# A nanobody against a DUF1871 family protein

The target is a DUF1871 family protein from Peribacillus, and the binder is a nanobody; each chain is numbered sequentially.

Target: MAEDLYSQVQKLLENWDPFEVGADGYETEIAECMQAIYEVDSVEELSAKIINIYEFSFGEVIKIEDAKKIAAEILLLKEQSSCS
Starting nanobody: QVQLQESGGGLVQAGGSLRLSCAASGTIFRRYKMGWYRQAPGKERELVAGINSGGNTLYADSVKGRFTISRDNAKNTVYLQMNSLKPEDTAVYYCAVKGLGPGSSGKYYDYWGQGTQVTVSS

Predicted structure:
Amino acid sequence: MAEDLYSQVQKLLENWDPFEVGADGYETEIAECMQAIYEVDSVEELSAKIINIYEFSFGEVIKIEDAKKIAAEILLLKEQSSCS
Amino acid sequence: QVQLQESGGGLVQAGGSLRLSCAASGTIFRRYKMGWYRQAPGKERELVAGINSGGNTLYADSVKGRFTISRDNAKNTVYLQMNSLKPEDTAVYYCAVKGLGPGSSGKYYDYWGQGTQVTVSS
């Protein structure tokens, strides 16, 4: 059985580490991203939510290109999970 | 070592109010975000309300207009005023604080409380 979607996204975001603060520094952001992925289905929408979530927590704005890249990876995992 | 102590939970009738408090003990060298999350049985933990270092707040859509987050930086305490409570607000409510630990340059930590039960009866 493949890992559930939450675990796959958690691993992805912990390894992404956009502010280089270590894997343990994103627990609240990961929880908030998981809420967001069930609300939207596009790279544009998810990347916007990711930018807002991380800016709220860290006071820094992730570059749109980086946010779109991670959003696309998350949506691919979501798509693969629904096919499994 | 940071410890968070939630208080103010309990049993209340629908339409009622509760005020949750979360006091931090120990050293937090810099705070970036404080917030409340909740988890009902069989569900994932979800954000209820957050307040960041700039004083900005955010709320889950399900609680907007009913809940208010605030903080007292001098006491390292965050509050959640919950009004017009509904049975679907029943959950364990956890406080979380994001901050820098001692001796760290750029290391962020999420500190979690043990949770306080809120039960709203119809």

Every structure and binding outcome below is computed by a structure prediction model, not measured.

## CDR3 and the edge of CDR2

Tell me, what do Y108P and D110Q together do to affinity for the target? In the starting design, binder Tyr108 packs on target Val21 and Phe58. The side chain of binder Asp110 hydrogen-bonds to the backbone of target Glu27 and Thr28, though its negative charge sits near Glu27 and Glu29.

They lower it, the prediction says, and the starting design remains the current lead. The model no longer settles on a docked arrangement. Proline has no aromatic ring to offer Val21 and Phe58, which may be part of the trouble.

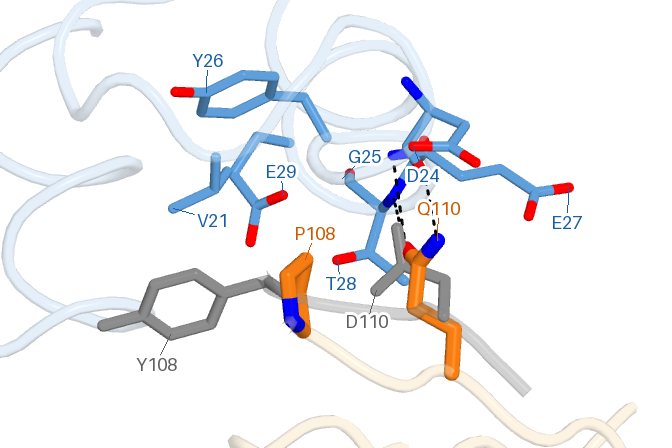
Close-up of D110Q and Y108P near target residues Val21 and Asp24 to Glu29, with the old side chains gray, the new ones orange and the target's residues blue. Here and below, any dashes link polar atoms that lie close in one sampled model; only those that persist from model to model count as bonds in the text.

Can a variant with L58T and K107M out-bind the current lead? Binder Leu58, in CDR2, packs on target Phe56. Binder Lys107, in CDR3, only grazes target Val21.

No, it is predicted to fall far short, and the docked pose becomes uncertain. Threonine is smaller and less greasy than leucine, so it probably covers Phe56 less well, but the two mutations cannot be separated here.

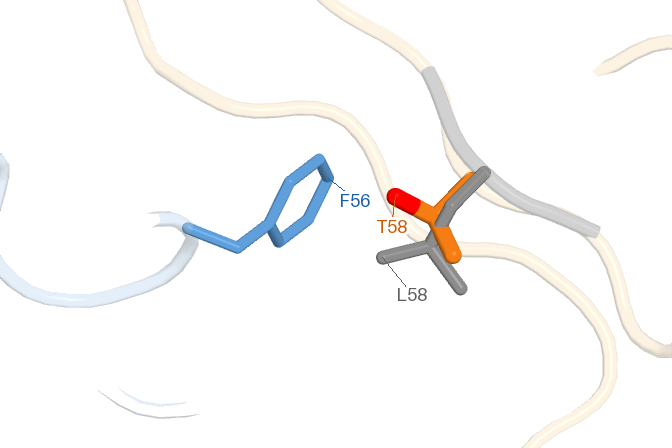
Close-up of L58T beside target Phe56, with the variant laid onto the earlier design's pose.

I'm tempted to drop G50R, N52S and D110T from the panel. Would that mean missing a better binder? Binder Gly50 lies at the fringe of target Phe56. The side chain of binder Asn52 packs on that same Phe56 and hydrogen-bonds to its backbone. Asp110 holds the backbone of Glu27 and Thr28, as before.

No, drop it; binding is predicted to decline sharply, with no reliable placement on the target. Three changes at once hide the culprit, though a large, charged arginine in place of glycine could well crowd the contact.

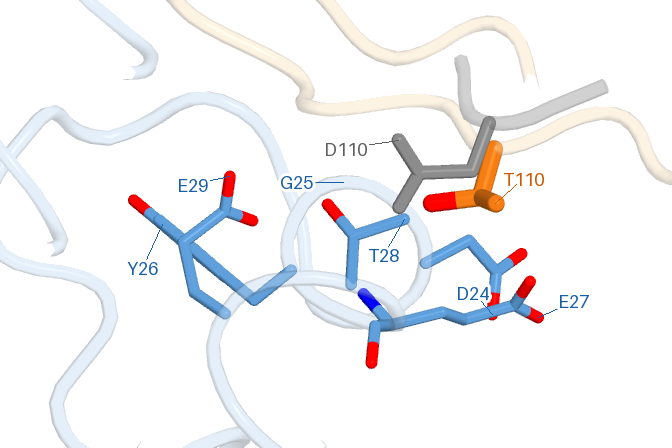
Close-up of D110T near target residues Asp24 to Glu29, with the variant laid onto the earlier design's pose.

## Around target Phe56

Does the variant with Y32T and G50F gain or lose affinity for the target? Binder Tyr32, in CDR1, lightly touches target Phe56, Ser57 and Phe58, while Gly50 brushes Phe56.

It loses affinity, and by a large predicted margin; the model finds no trustworthy pose. Phenylalanine might look like a natural partner for Phe56, but it is far bulkier than glycine, and lack of room is a plausible reason.

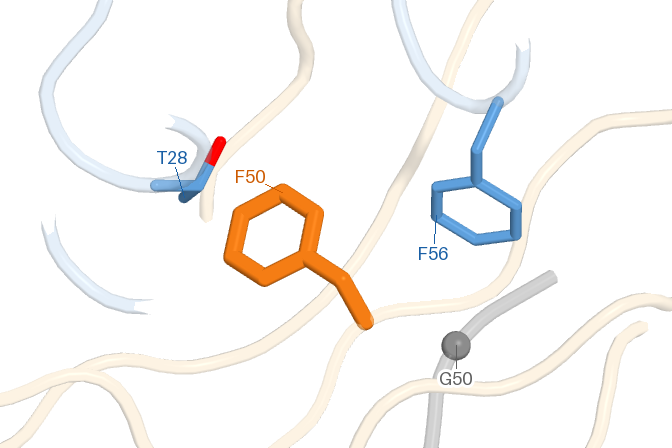
Close-up of G50F beside target residues Thr28 and Phe56.

Would you say that L58Q and K107R damage the interface between this binder and the target? The old residues are familiar: Leu58 packs on target Phe56, and Lys107 grazes Val21.

No, they likely benefit binding: the variant is predicted to be better and becomes the current lead, carrying Gln58 and Arg107. Gln58 still packs on Phe56, and Arg107 reaches lightly to Gly22 as well as Val21. Those contacts are barely different, so they do not really explain the gain.

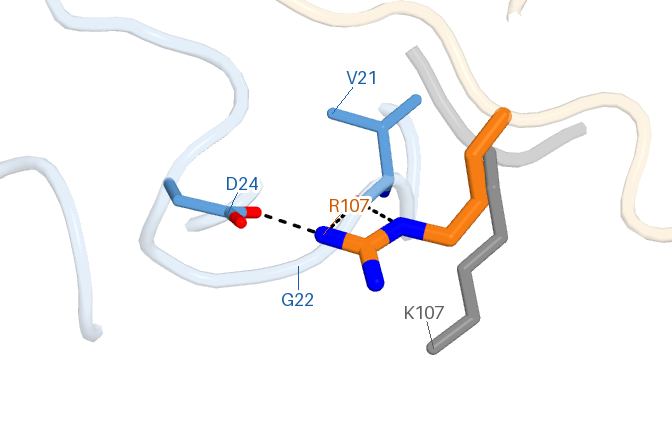
Close-up of K107R near target residues Val21, Gly22 and Asp24.

How would you label a variant with I51R, N52V and Y109R: gain, loss or neutral? Binder Ile51 skims target Phe56, Asn52 packs on Phe56 and hydrogen-bonds to its backbone, and Tyr109, in CDR3, just meets target Asp24.

Loss, and a large one by prediction, with no dependable docked arrangement. Valine's side chain cannot form a hydrogen bond, so Asn52's link to Phe56 is probably missed, whatever the two arginines add to the damage.

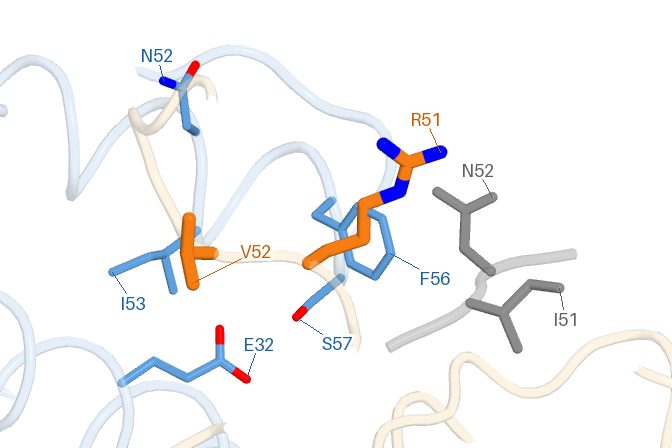
Close-up of I51R and N52V near target residues Glu32, Asn52, Ile53, Phe56 and Ser57, with the variant laid onto the earlier design's pose.

What do N52V, Q58L and R107S do to affinity for the target? In the current lead, Asn52 keeps its packing and hydrogen bond at Phe56, Gln58 packs on the same residue, and Arg107 touches Val21 and Gly22 lightly.

They lower it greatly, according to the model, which again cannot place the binder with confidence. The likeliest reason is the one just met: valine is nonpolar where asparagine was hydrogen-bonding.

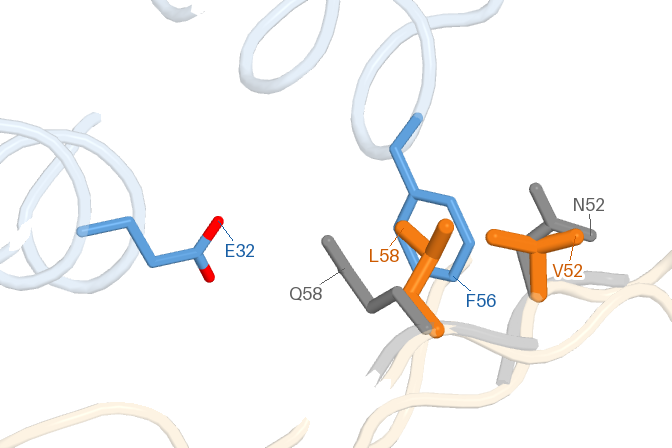
Close-up of N52V and Q58L near target residues Glu32 and Phe56, with the variant laid onto the earlier design's pose.

## Lys33 and the acidic helix

Can the variant with K33A and N52L out-bind the current lead? Binder Lys33, in CDR1, forms salt bridges with target Glu29 and Glu32, hydrogen-bonds to Ser57, and packs on Phe56 and Ser57. Asn52 makes its usual contacts with Phe56.

No, it is predicted to fall far short, and the pose is lost. Alanine has no charge to pair with the two glutamates, and leucine cannot hydrogen-bond through its side chain; either could be enough.

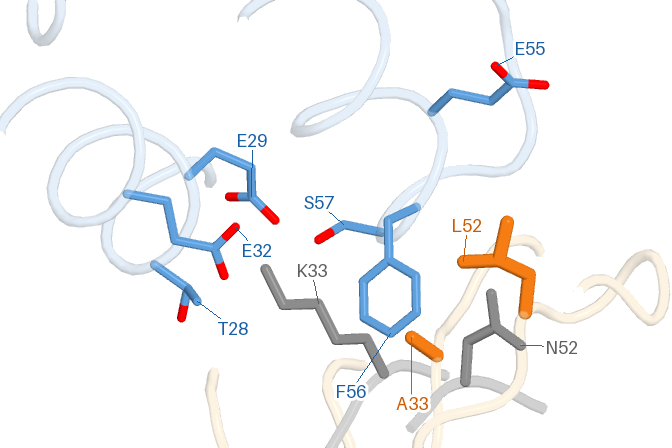
Close-up of K33A and N52L near target residues Thr28, Glu29, Glu32, Glu55, Phe56 and Ser57.

Suppose I leave out Q58R and D110F. Do I miss a better binder? Gln58 packs on target Phe56. Asp110 packs on target Glu27 and Thr28 and hydrogen-bonds to their backbone.

No, leave it out; a steep decline is predicted, and the model commits to no pose. Phenylalanine's side chain cannot replace those hydrogen bonds, which is a reasonable suspicion rather than proof, since position 58 changed too.

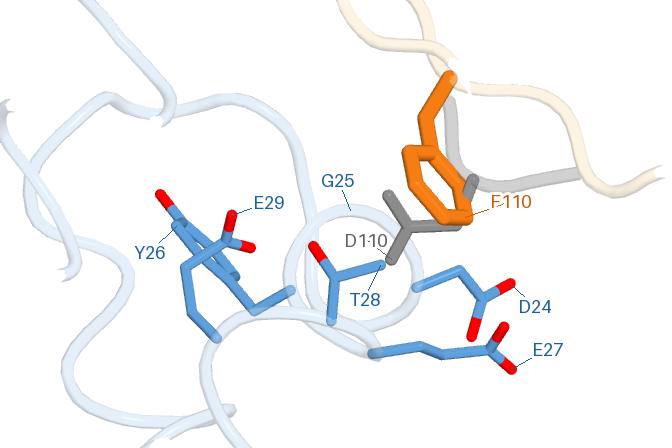
Close-up of D110F near target residues Asp24 to Glu29.

Does affinity rise or fall with K33R, Q58R and Y108F? Lys33 bridges Glu29 and Glu32 and touches Phe56 and Ser57; Gln58 packs on Phe56; Tyr108 packs on Val21 and Phe58.

It falls, the prediction says, though this time the pose holds. Arg33 keeps the salt bridge with Glu29 but loses the one with Glu32 and the hydrogen bond to Ser57. Arg58 forms its own salt bridge with Glu32, and its side chain hydrogen-bonds to the backbone of target Asn52. Phe108 still packs on Val21 and Phe58, and its backbone now bonds to that of Val21. With contacts both won and lost, the net decline has no clear explanation.

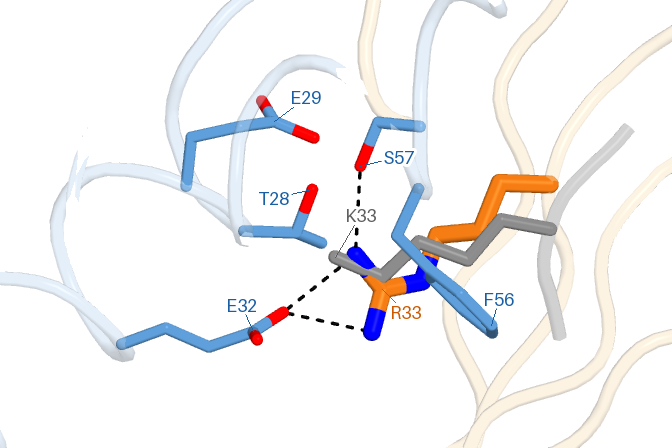
Close-up of K33R near target residues Thr28, Glu29, Glu32, Phe56 and Ser57.

Would K33S, N52Y and Y109V damage the interface? Lys33 holds the two glutamates, Asn52 engages Phe56, and Tyr109 barely meets Asp24.

Yes, binding likely suffers, and badly; no firm pose emerges. Serine is uncharged, so the salt bridges to Glu29 and Glu32 cannot form, a probable contributor among three mutations.

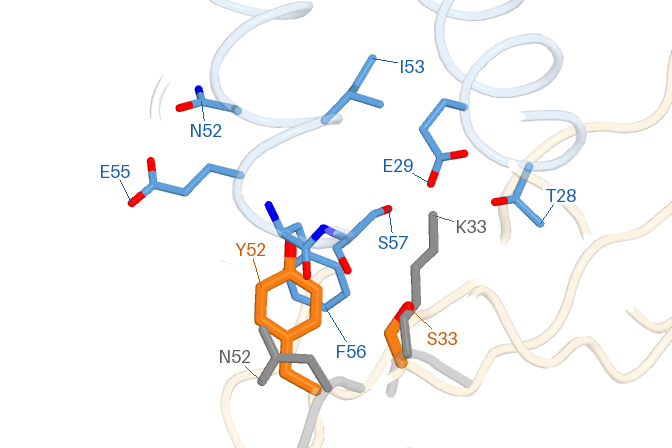
Close-up of K33S and N52Y near target residues Thr28, Glu29, Asn52, Ile53, Glu55, Phe56 and Ser57, with the variant laid onto the earlier design's pose.

## CDR2 and the tip of CDR3

Gain, loss or neutral: which label suits N56Q with R107Y? Binder Asn56, in CDR2, makes slight contact with target Phe56, and Arg107 makes slight contact with Val21 and Gly22.

Neutral, by prediction, so the current lead stays. Gln56 still only brushes Phe56, and Tyr107 only brushes Val21. Peripheral contacts before and after probably leave little to win or lose.

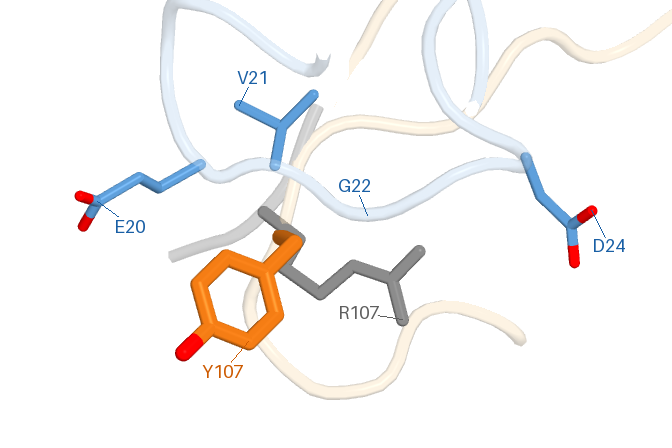
Close-up of R107Y near target residues Glu20, Val21, Gly22 and Asp24.

What do Y32Q, Q58R and S105R do to affinity for the target? In the current lead, neither Tyr32 nor Ser105, in CDR3, has a lasting contact with the target, while Gln58 packs on Phe56.

They raise it, the model predicts, and this variant is the new current lead, with Gln32, Arg58 and Arg105. Arg58 keeps its packing on Phe56 and adds a salt bridge with target Glu32; Asp110 gains a hydrogen bond to Thr28. Gln32 and Arg105 still have no lasting contact. Opposite charges at Arg58 and Glu32 may account for some of the gain.

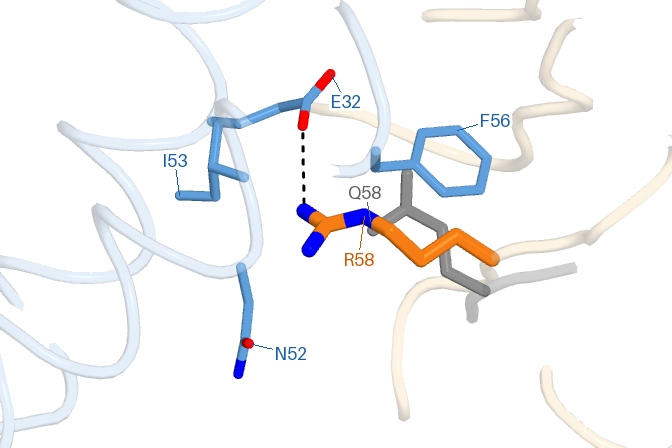
Close-up of Q58R near target residues Glu32, Asn52, Ile53 and Phe56.

Can K33A, N56S and Y108R together out-bind the current lead? Lys33 now hydrogen-bonds to Thr28 as well as Ser57, besides its salt bridges with Glu29 and Glu32. Asn56 grazes Phe56, and Tyr108 packs on Val21.

No, the variant is predicted to fall far short. Ala33 keeps only packing on Ser57, while Arg108 packs on Val21 and Phe58. Asp110 also loses its hydrogen bonds to Thr28. Losing the positive charge beside two glutamates is the plainest likely cause.

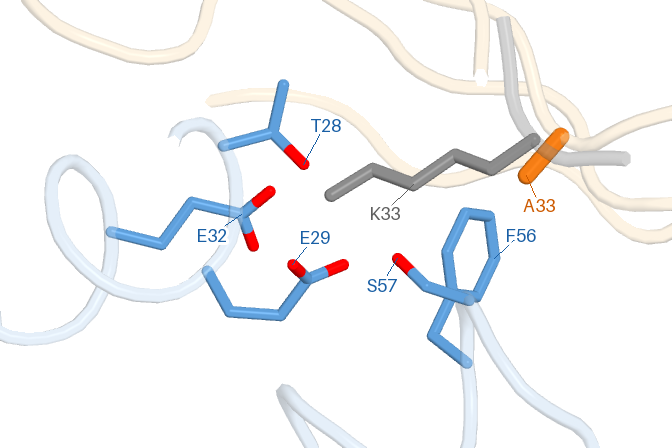
Close-up of K33A near target residues Thr28, Glu29, Glu32, Phe56 and Ser57.

If I drop K33T and R107Y, do I lose a better binder? Lys33 has the full set of contacts just described, and Arg107 lightly touches Glu20, Val21 and Gly22.

No, drop it; binding is predicted to decline steeply. Thr33 still packs on Phe56 and Ser57, and its side chain hydrogen-bonds to the backbone of Ser57, while Tyr107 packs on Val21 and Gly22. What is missing is the charge pairing with Glu29 and Glu32, probably the costlier change.

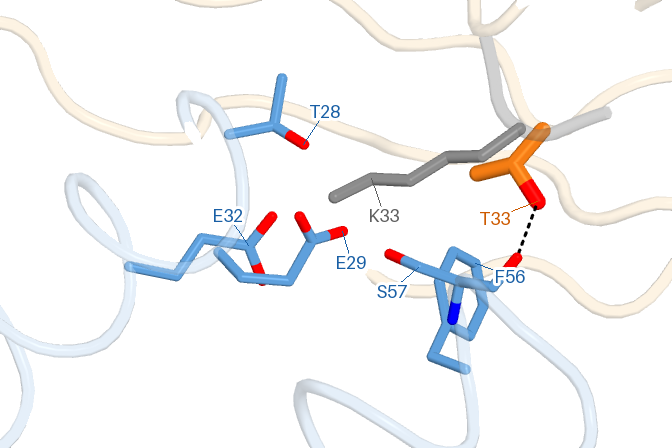
Close-up of K33T near target residues Thr28, Glu29, Glu32, Phe56 and Ser57.

Does the variant with N56T and Y108R gain or lose affinity? Asn56 grazes Phe56, and Tyr108 packs on Val21.

It gains affinity, by prediction, and becomes the current lead, with Thr56 and Arg108. Thr56 now packs on Phe56. Arg108 still packs on Val21, and its backbone hydrogen-bonds to the backbone of Val21 and Gly25. These probably outweigh two losses: Arg58's salt bridge with Glu32 and Asp110's hydrogen bond to the Thr28 side chain.

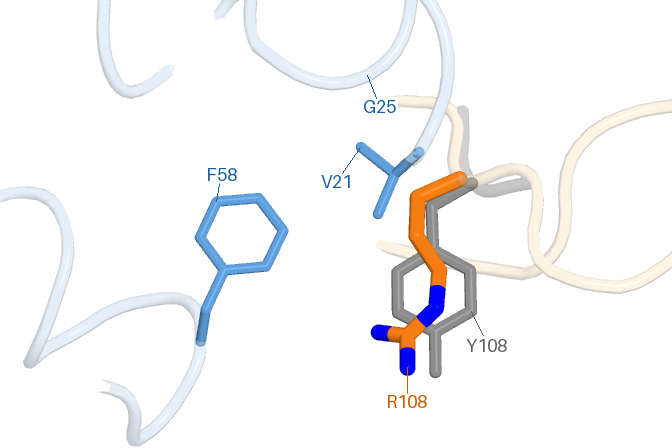
Close-up of Y108R near target residues Val21, Gly25 and Phe58.

Do T56S, R107K and R108Y damage this interface? Thr56 packs on Phe56, Arg107 grazes Val21 and Gly22, and Arg108 has the backbone bonds and packing just described.

Yes, binding likely suffers. Ser56 merely grazes Phe56, and Lys107 merely grazes Val21. Tyr108 packs on Val21 and Phe58 but lacks the backbone bonds. Arg58 and Asp110 recover their bonds to Glu32 and Thr28, yet the predicted balance is still worse, perhaps because serine is smaller than threonine and covers Phe56 less.

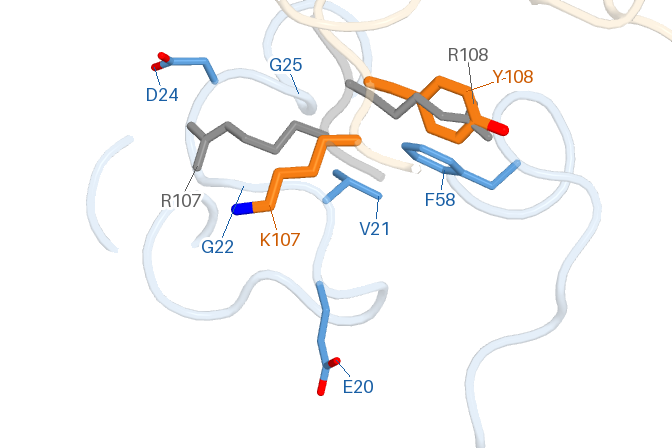
Close-up of R108Y and R107K near target residues Glu20, Val21, Gly22, Asp24, Gly25 and Phe58.

## The resulting design

The best design is therefore the one with Thr56 and Arg108, which also carries Gln32, Arg58, Arg105 and Arg107. It is predicted to bind far better than the start.

Final nanobody: QVQLQESGGGLVQAGGSLRLSCAASGTIFRRQKMGWYRQAPGKERELVAGINSGGTTRYADSVKGRFTISRDNAKNTVYLQMNSLKPEDTAVYYCAVKGLGPGSRGRRYDYWGQGTQVTVSS

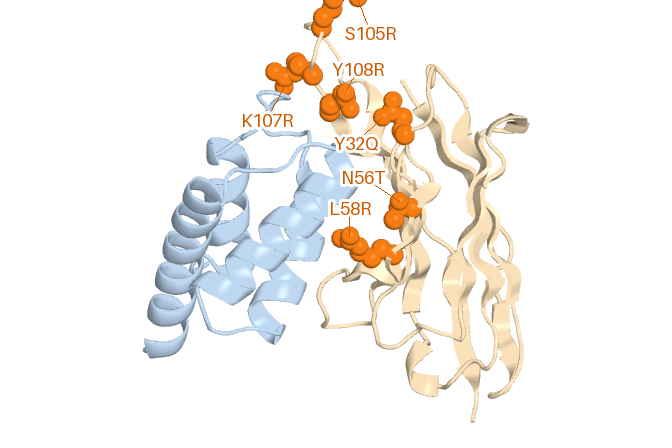
The whole final complex, with the target pale blue, the binder pale orange and the side chains that differ from the start shown as orange spheres.

## What this target wants from a binder

The predictions favor a positive charge at binder position 33, facing target Glu29 and Glu32. Lysine does best: arginine comes with a plain loss, and alanine, serine and threonine with large ones. Threonine is the most telling case, because its partner R107Y appears harmless in another variant.

At position 52, they favor asparagine, whose side chain both packs on Phe56 and bonds to its backbone. Serine, valine, leucine and tyrosine all accompany large losses, though never alone. Aspartate at 110 looks similarly valuable for holding the backbone of Glu27 and Thr28; glutamine, threonine and phenylalanine all accompany losses.

Around Phe56, position 58 suits a long polar or positive side chain, with arginine in the best design, and position 56 seems to suit threonine. Gly50 is best left small, since both bulky replacements come with large losses.

At the CDR3 tip, position 108 can offer backbone bonds to Val21 and Gly25. Arginine serves well there once Lys33 is intact, while proline is a poor bet. Position 107 appears more forgiving. Most of these mutations were tested in company, so each lesson is a lead to test singly, not a settled rule.